Engineer: The target is a DUF4160 domain-containing protein from Bacillota: MPQVFKIGAYWVYFWSNENDPLEPVHVHVSEGKPVKNATKIWITCRGKCYLAHNNSNIPKIALKNIMRIIEARSDEVIVKWQAYFGKVDFYF

The starting nanobody, numbered sequentially along its chain, is: EVQLVESGGGLVQPGRSLTLSCAASGFPSHHAFGGWYRQAPGKQRELVAAIRRNASDAADSVKGRFTISRDNAKNSIYLQMNSLRPEDTALYYCAAHVAKGTYDYWGQGTQVTVSS

Computed backbone of the complex, before any changes:
């Protein structure tokens, strides 16, 4: 399971065992170690974040800051995804 | 029209290095992903390395040995291949991906053969 980076206590990652069909690029965010239902954020082709759900109940202020940091580092996310799965697609 | 032209392939001995080049024309490189792929006989095409603006990564099978880089002034991407092994023998393609999705541009490929 690729961990992309950490933001303080929050882990930003994606699951390595995605089922077929492979979903468009996204990350999960959790406080601490990865869990199945963690907050999910779509990454757009322009490197912007679009919140799918916040099942980890990350506080709104923290979530906004996390999403801005992910946007600033979106190239890392996209390249790591492409290197791991061999392909990349986007909803947006 | 978009064109990608690979060069730098050849026959090399195991343990040696080789640099592949891919020149792109017909679009600004900052809007597209760059990548190197390879296909050995009887196998499916696989990603070797990817680059996007300031970030790059390589597939696990070549990580630590192969490095992708970009020269925006020459509108080119490169693949530095070190510590070559016989299993790296393949036809190597460069590719550019449109950021919004499913559209790919491919070169014709350059052959790399690693044998003693």
């Amino acid at each position: 399971m690729p961990q992309v980076f950490k933001i303080g206590a929050y882990w930003v990652y994606f699951w390595s065992n995605e089922n077929d069909p492979l979903e468009p690029v996204h990350v999960h965010v959790s406080e601490g170690k990865p869990v199945k239902n963690a907050t999910k954020i779509w990454i757009t082709c322009r490197g912007k974040c679009y919140l799918a759900h916040n099942n980890s109940n990350i506080p709104k202020i923290a979530l906004k800051n996390i999403m801005r940091i992910i946007e600033a580092r979106s190239d890392e996310v996209i390249v790591k995804w492409q290197a791991y799965f061999g392909k990349v697609d986007f909803y947006f | 029209e978009v064109q990608l032209v690979e060069s730098g392939g050849g026959l090399v001995q195991p343990g040696r290095s080789l640099t592949l080049s891919c020149a792109a024309s017909g679009f600004p490189s900052h809007h597209a992903f760059g990548g190197w792929y390879r296909q050995a006989p009887g196998k499916q095409r696989e990603l070797v390395a990817a680059i996007r603006r300031n970030a790059s990564d390589a597939a696990d099978s070549v990580k630590g040995r192969f490095t992708i880089s970009r020269d925006n002034a020459k509108n080119s991407i490169y693949l530095q291949m070190n510590s070559l092994r016989p299993e790296d023998t393949a036809l190597y393609y460069c590719a550019a991906h449109v950021a919004k999705g499913t559209y790919d541009y491919w070169g014709q490929g350059t052959q790399v053969t690693v044998s003693s």

Analyst: All structures here are modeled, so every effect on binding is a prediction rather than a measurement.

Engineer: The first design changes the binder's R to L at position 52, D to W at 57, A to L at 99 and T to A at 102. In CDR2, R52 touches target I78, salt-bridges D75 and hydrogen-bonds to the C45 backbone, while D57 meets target V79 and A83. In CDR3, A99 grazes target C45 and T102 has no steady contact. Does binding get worse or better?

Analyst: Better, the predictions say, so this becomes the current lead. L52 lies against target D75, I78 and V79, W57 covers V79 and A83, and L99 reaches F90. Binder A102 stays free, R53 takes over the backbone bond, and F33 gains contacts while L47 and A50 lose some. Nonpolar side chains plausibly suit this largely hydrophobic surface, though no single mutation can take the credit.

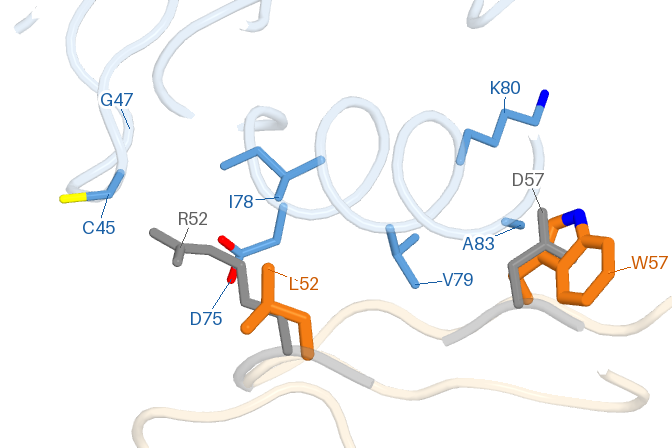
R to L at position 52 and D to W at 57, with old side chains gray, new ones orange and target residues, including D75, I78, V79 and A83, blue. Throughout, dashed lines are the polar contacts of just the one model drawn; the text counts only contacts that most of the models share.

Engineer: Besides that backbone bond, binder R53 forms a salt bridge with target D75. How does R to V at position 53 compare with the current lead in affinity?

Analyst: It is predicted to fall far short, with no reliable placement on the target. Valine is short and uncharged, so it probably cannot replace arginine's polar interactions.

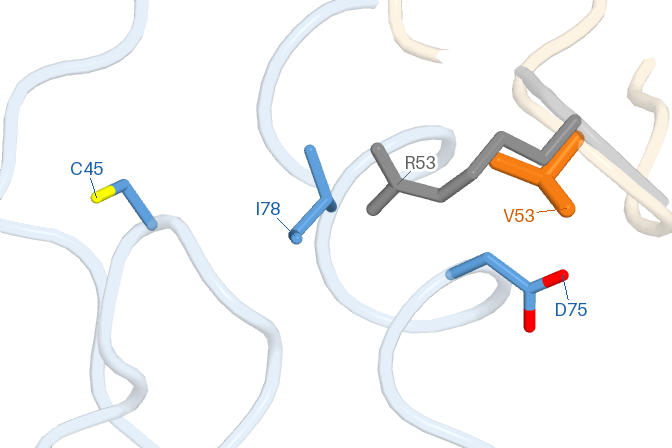
R to V at position 53, beside target C45, D75 and I78.

Engineer: In CDR1, F33 rests against target I78, V79, Q82 and V88. Is F to H at position 33 an improvement?

Analyst: No, it's a large predicted step backward. No convincing complex emerges, perhaps because histidine is too polar for this mostly greasy patch.

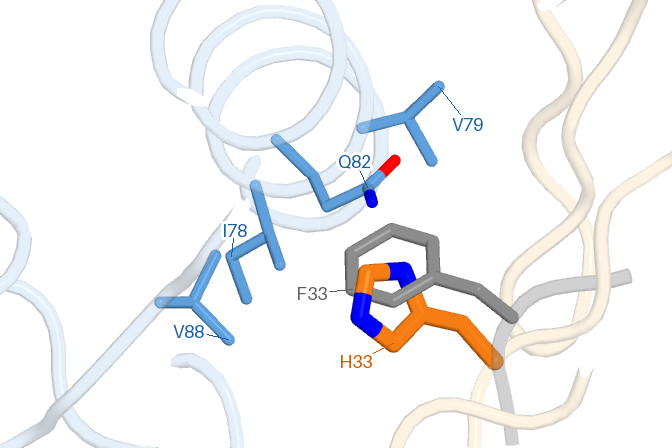
F to H at position 33, among target I78, V79, Q82 and V88.

Engineer: Take L to G at position 52, R to P at 53 and L to I at 99. L52 touches target D75, I78 and V79, R53 holds C45 and D75, and L99 meets F90. How is the thermodynamic favorability of binding affected?

Analyst: It drops sharply in the prediction, leaving the binding mode uncertain. Glycine and proline remove packing and charge and may reshape CDR2. The effect of I99 cannot be separated from theirs.

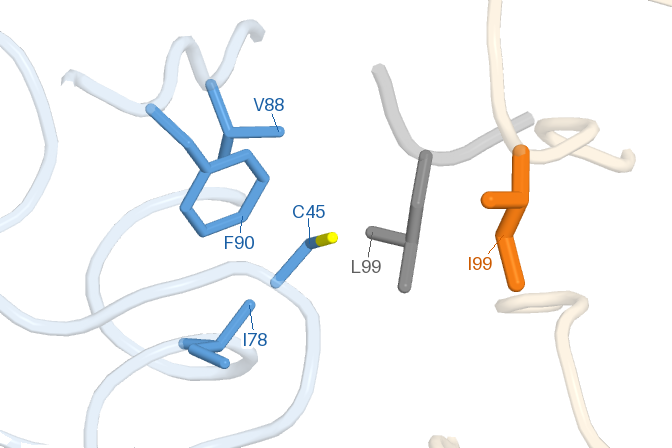
L to I at position 99, overlaid on the lead's pose near target C45, I78, V88 and F90.

Engineer: How would A to F at position 50, W to I at 57 and K to W at 100 change engagement? A50 grazes target V79, W57 covers V79 and A83, and K100 brushes C45, F90 and F92.

Analyst: They greatly weaken predicted engagement. F50 meets target Q82 and A83, I57 touches V79, K80 and A83, and W100 reaches C45, V88 and F90. Binder R53 loses its backbone bond, but the contacts don't readily explain so large a drop.

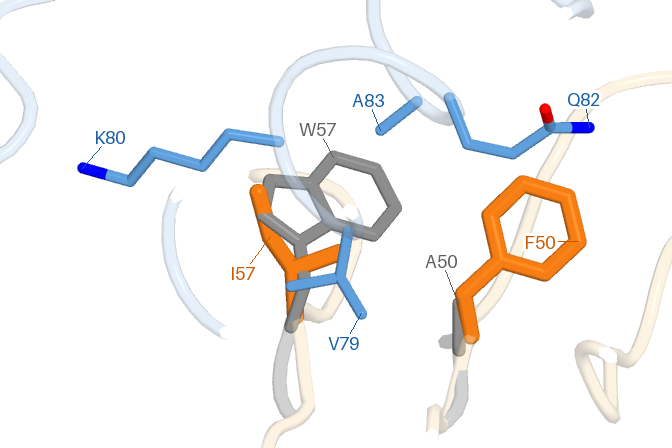
W to I at position 57 and A to F at 50, with target V79, K80, Q82 and A83.

Engineer: Consider F to W at position 33, A to S at 50, I to A at 51 and L to F at 52. F33 contacts target I78, V79, Q82 and V88, A50 and I51 skim V79, and L52 meets D75, I78 and V79. Is binding worse or better?

Analyst: Worse, as modeled. W33 keeps only target Q82, while binder positions 50 to 52 retain their partners and A55 gains target V79. Tryptophan may be too bulky here, although the other mutations could contribute.

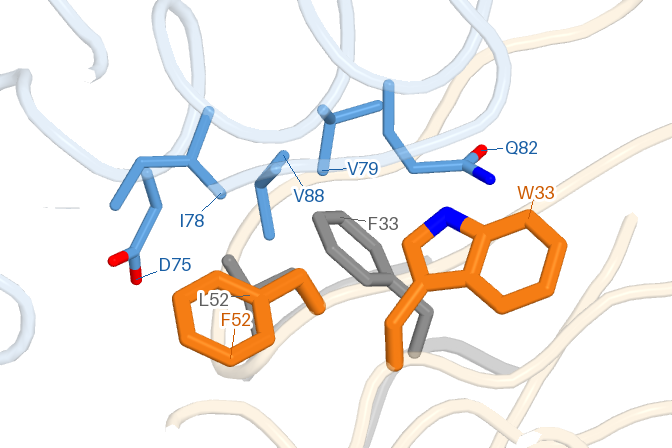
L to F at position 52 and F to W at 33, with target D75, I78, V79, Q82 and V88.

Engineer: Another design has F to Y at position 33, N to H at 54, S to Y at 56 and W to S at 57. F33 occupies that same patch, N54 and S56 graze target D75 and V79 respectively, and W57 covers target V79 and A83. How does its affinity compare?

Analyst: Its predicted affinity falls far below the current lead's, and no dependable pose appears. Adding a hydroxyl at 33 and removing the ring at 57 could both spoil hydrophobic packing.

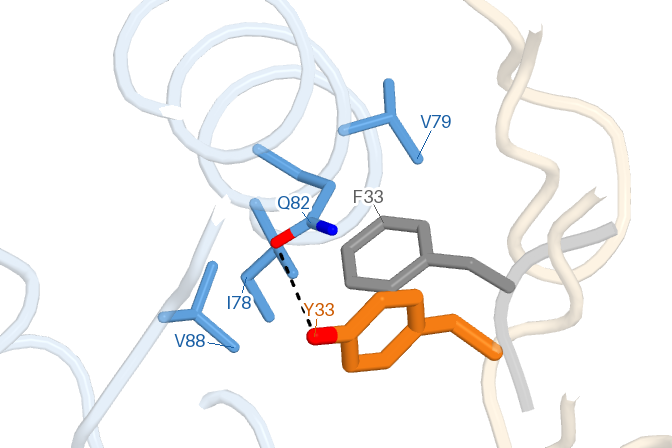
F to Y at position 33, near target I78, V79, Q82 and V88.

Engineer: Is W to D at position 57 alone an improvement? It restores the starting residue over target V79 and A83.

Analyst: No, it's a major predicted setback, with no trustworthy docking. This isolates tryptophan's value in the current lead. It probably shields a nonpolar surface where aspartate would be costly to bury.

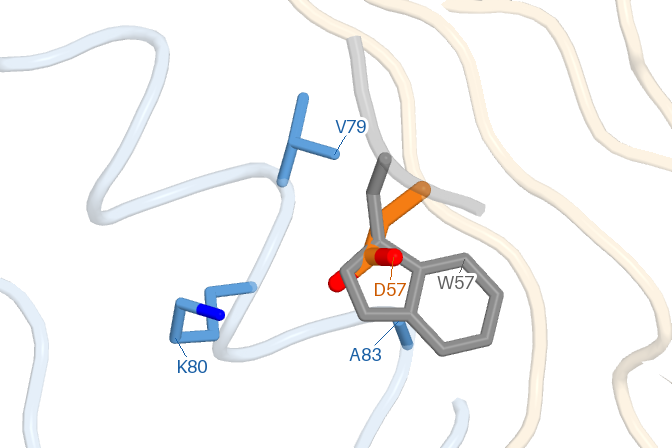
W to D at position 57, beside target V79, K80 and A83.

Engineer: How does R to D at position 53, replacing the partner of target C45 and D75, affect the favorability of binding?

Analyst: Computed favorability goes down steeply, and the binder finds no clear position. Reversing the charge likely turns attraction to target D75 into repulsion.

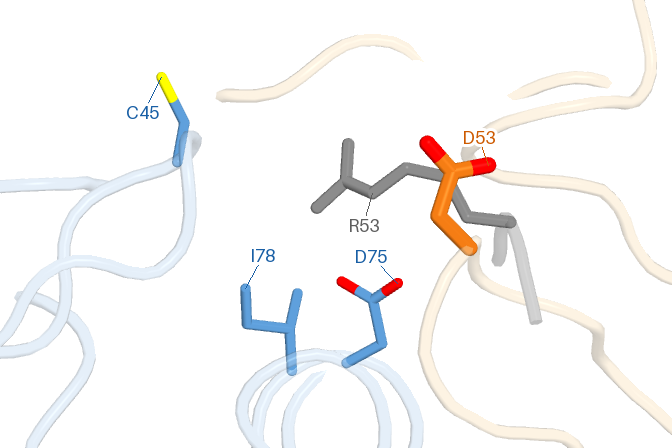
R to D at position 53, overlaid on the lead's pose near target C45, D75 and I78.

Engineer: How would F to L at position 33 change engagement? The ring currently touches target I78, V79, Q82 and V88.

Analyst: It strengthens predicted engagement and becomes the current lead. L33 keeps target I78 and Q82. Binder framework residue Y37 now hydrogen-bonds to target Q82, binder H97 also meets Q82, and L99 gains target I78, although R53 loses its backbone bond. A smaller hydrophobic side chain may let its neighbors settle closer.

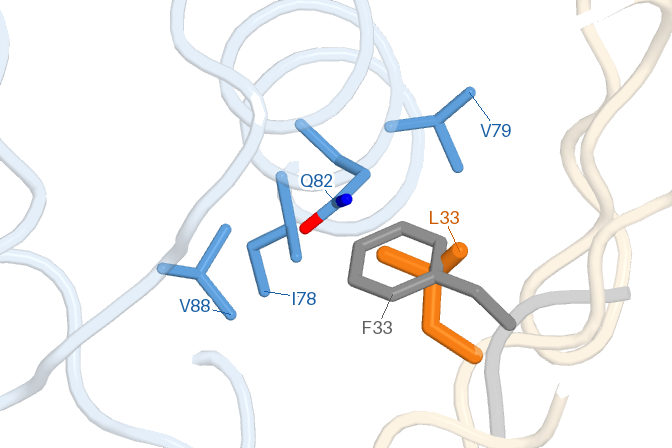
F to L at position 33, among target I78, V79, Q82 and V88.

Engineer: Now take S to T at position 56, H to T at 97 and K to E at 100. S56 skims target V79, H97 contacts target Q82, and K100 brushes target C45. Does binding get worse or better?

Analyst: Better, by prediction, and all three carry forward into the current lead. E100 rests on target C45 and salt-bridges R46, while T56 and T97 only graze target V79 and V88 respectively. Binder L33 trades target I78 for V79 and V88, and L47 regains target Q82. Removing a positive charge near target R46 may help, but that mutation isn't isolated.

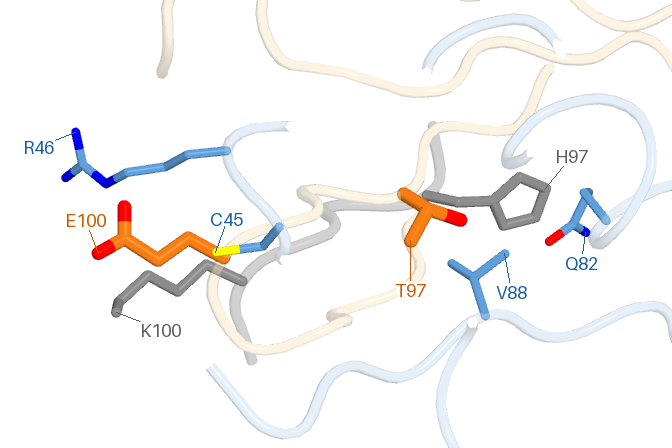
K to E at position 100 and H to T at 97, with target C45, R46, Q82 and V88.

Engineer: Binder I51 makes only glancing contact with target V79. How does I to F at position 51 compare in affinity?

Analyst: It is expected to fall far short of the current lead, with no credible bound arrangement. That faint contact doesn't explain the loss. The larger ring might disturb the nanobody's own packing beneath CDR2.

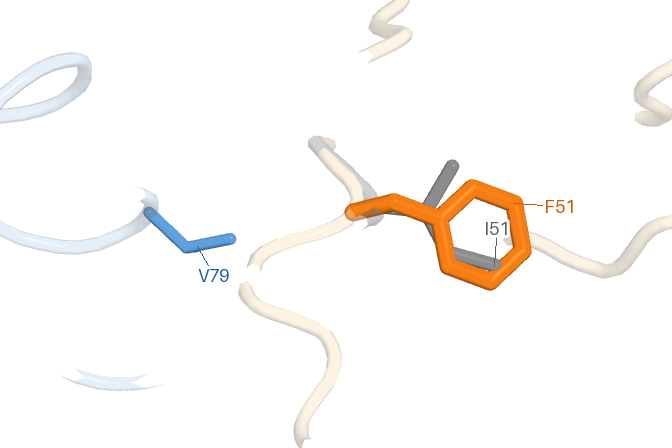
I to F at position 51, overlaid on the lead's pose beside target V79.

Engineer: In CDR3, D104 has no lasting target contact. Is D to Q at position 104 an improvement?

Analyst: No, it's predicted to be on par, so the current lead stays. Q104 just brushes target Q82, probably too lightly to matter.

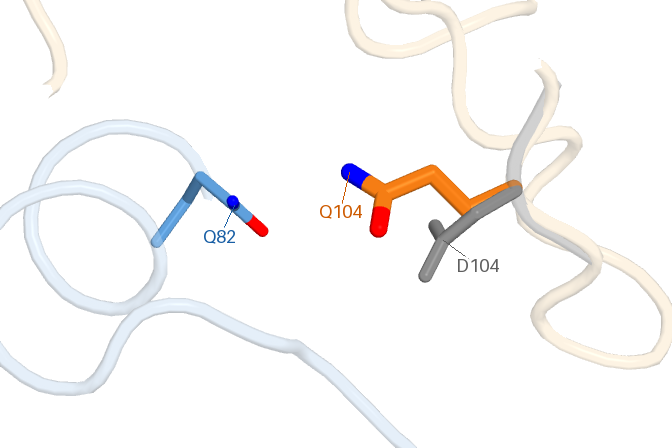
D to Q at position 104, near target Q82.

Engineer: Consider L to H at position 52, A to N at 55, T to Y at 56 and E to W at 100. On the target, L52 touches D75 and I78, A55 meets D75 and E76, T56 skims V79, and E100 engages C45 and R46. What happens to the favorability of binding?

Analyst: It falls a long way in the prediction, with no well-defined complex. Every replacement adds bulk or polarity, so crowding and poorer nonpolar packing are plausible causes.

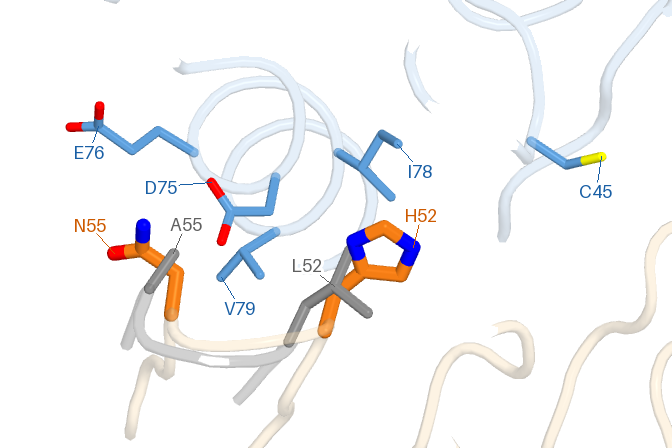
A to N at position 55 and L to H at 52, with target C45, D75, E76, I78 and V79.

Engineer: How would L to K at position 52, R to S at 53 and E to D at 100 change engagement? L52 lies against target D75 and I78, while R53 and E100 pair with target D75 and R46 respectively.

Analyst: They severely weaken modeled engagement, and the pose is unresolved. Serine cannot keep the salt bridge, and a lysine next door apparently doesn't compensate, though each mutation may share the blame.

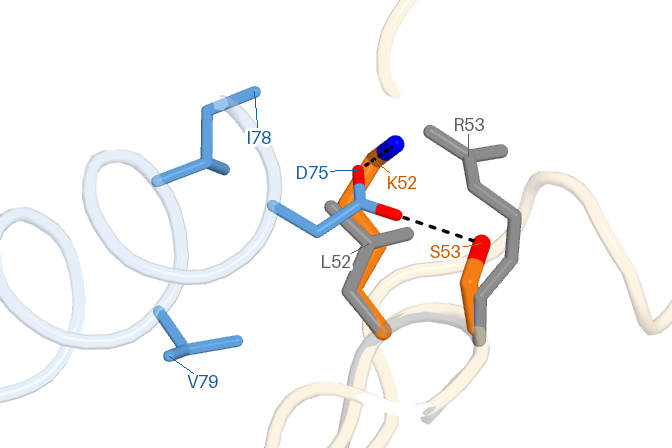
L to K at position 52 and R to S at 53, with target D75, I78 and V79.

Engineer: At those same contacts, take L to I at position 52, R to K at 53 and E to L at 100, plus W to M at 57, over target V79 and A83. Worse or better?

Analyst: Much worse, according to the prediction, with no reliable fit. The CDR2 mutations preserve charge or hydrophobicity, which suggests that shape and reach matter too.

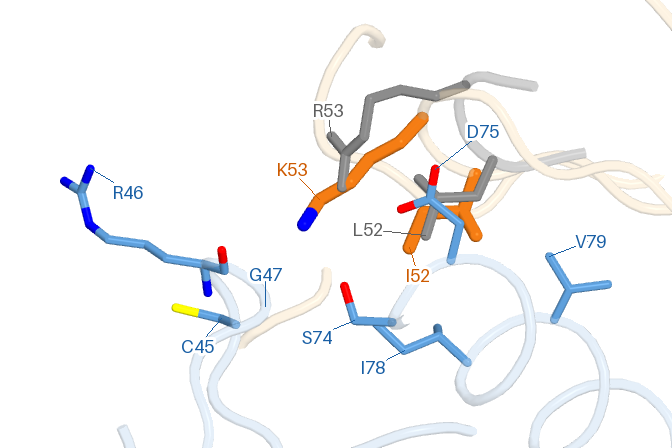
L to I at position 52 and R to K at 53, with target residues including C45, D75, I78 and V79.

Engineer: How does affinity compare after L to I at position 33, R to K at 53 and A to N at 55? L33 touches target V79, Q82 and V88, R53 salt-bridges D75, and A55 meets D75 and E76.

Analyst: Predicted affinity falls short of the current lead's. I33 contacts target I78 and Q82, N55 keeps the same partners, and K53 touches target D75 without a salt bridge. Binder L52 gains target V79, and T97 hydrogen-bonds to target Q82 as L47 leaves it. The missing salt bridge is a plausible cause, though not an isolated one.

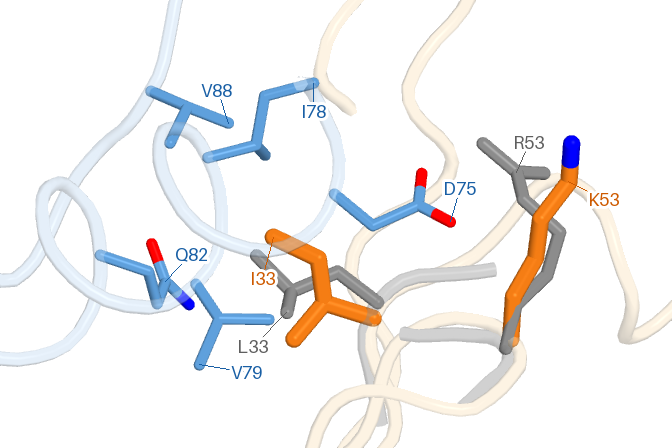
L to I at position 33 and R to K at 53, with target D75, I78, V79, Q82 and V88.

Engineer: Take P to S at position 28, N to T at 54, E to L at 100 and A to S at 102. P28 and N54 lack steady contacts, E100 engages target C45 and R46, and A102 touches target D89. Is this an improvement?

Analyst: No, predicted binding is about level, and the current lead stays. L100 keeps target C45 but loses the salt bridge, while S102 adds a hydrogen bond to target D89. Either the changes offset each other or that bridge contributes little.

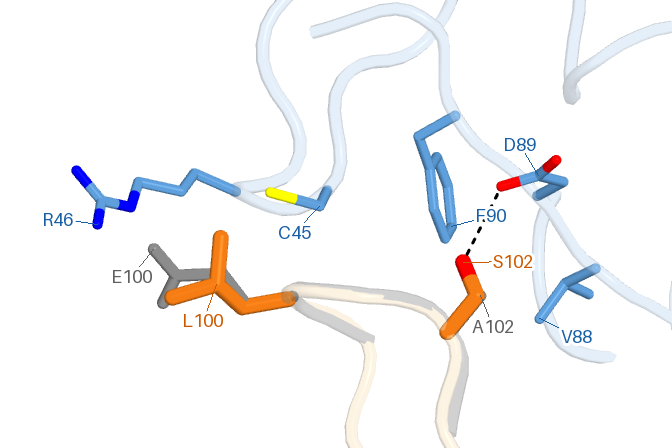
A to S at position 102 and E to L at 100, with target C45, R46, V88, D89 and F90.

Engineer: Which design is best overall?

Analyst: The one carrying L33, L52, T56, W57, T97, L99, E100 and A102. It is predicted to bind far better than the start, with moderate confidence in its interface: EVQLVESGGGLVQPGRSLTLSCAASGFPSHHALGGWYRQAPGKQRELVAAILRNATWAADSVKGRFTISRDNAKNSIYLQMNSLRPEDTALYYCAATVLEGAYDYWGQGTQVTVSS

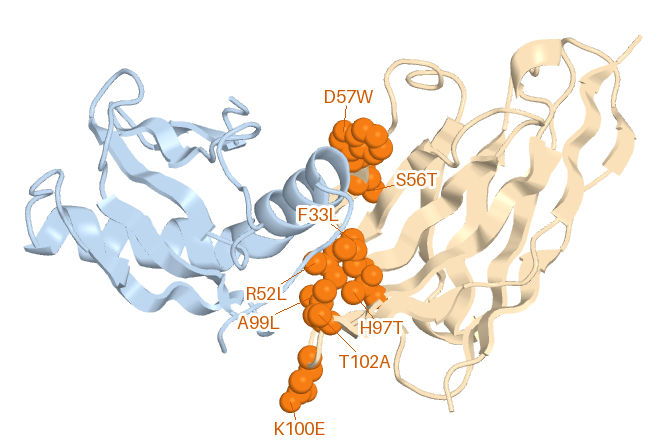
The final complex, with the target pale blue, the binder pale orange and side chains that differ from the start as orange spheres.

Engineer: What does this target want from a binder?

Analyst: The predictions favor well-fitted hydrophobic side chains along the target helix bearing I78, V79 and A83. Single mutations support leucine at binder position 33, tryptophan at 57 and, opposite target D75, arginine at 53. L52 on the helix and L99 against target I78 and F90 fit the pattern, though they arrive together with other mutations. Framework Y37 and L47 add a hydrogen bond and packing at target Q82. E100 pairs with target R46, but leucine there can be tolerated alongside other changes.

The predictions disfavor removing or reversing the charge at binder position 53, histidine at 33, aspartate at 57 and phenylalanine at 51. Combined mutations also caution against larger rings at 33 and lysine at 53, and suggest that extra contacts alone don't make a better design.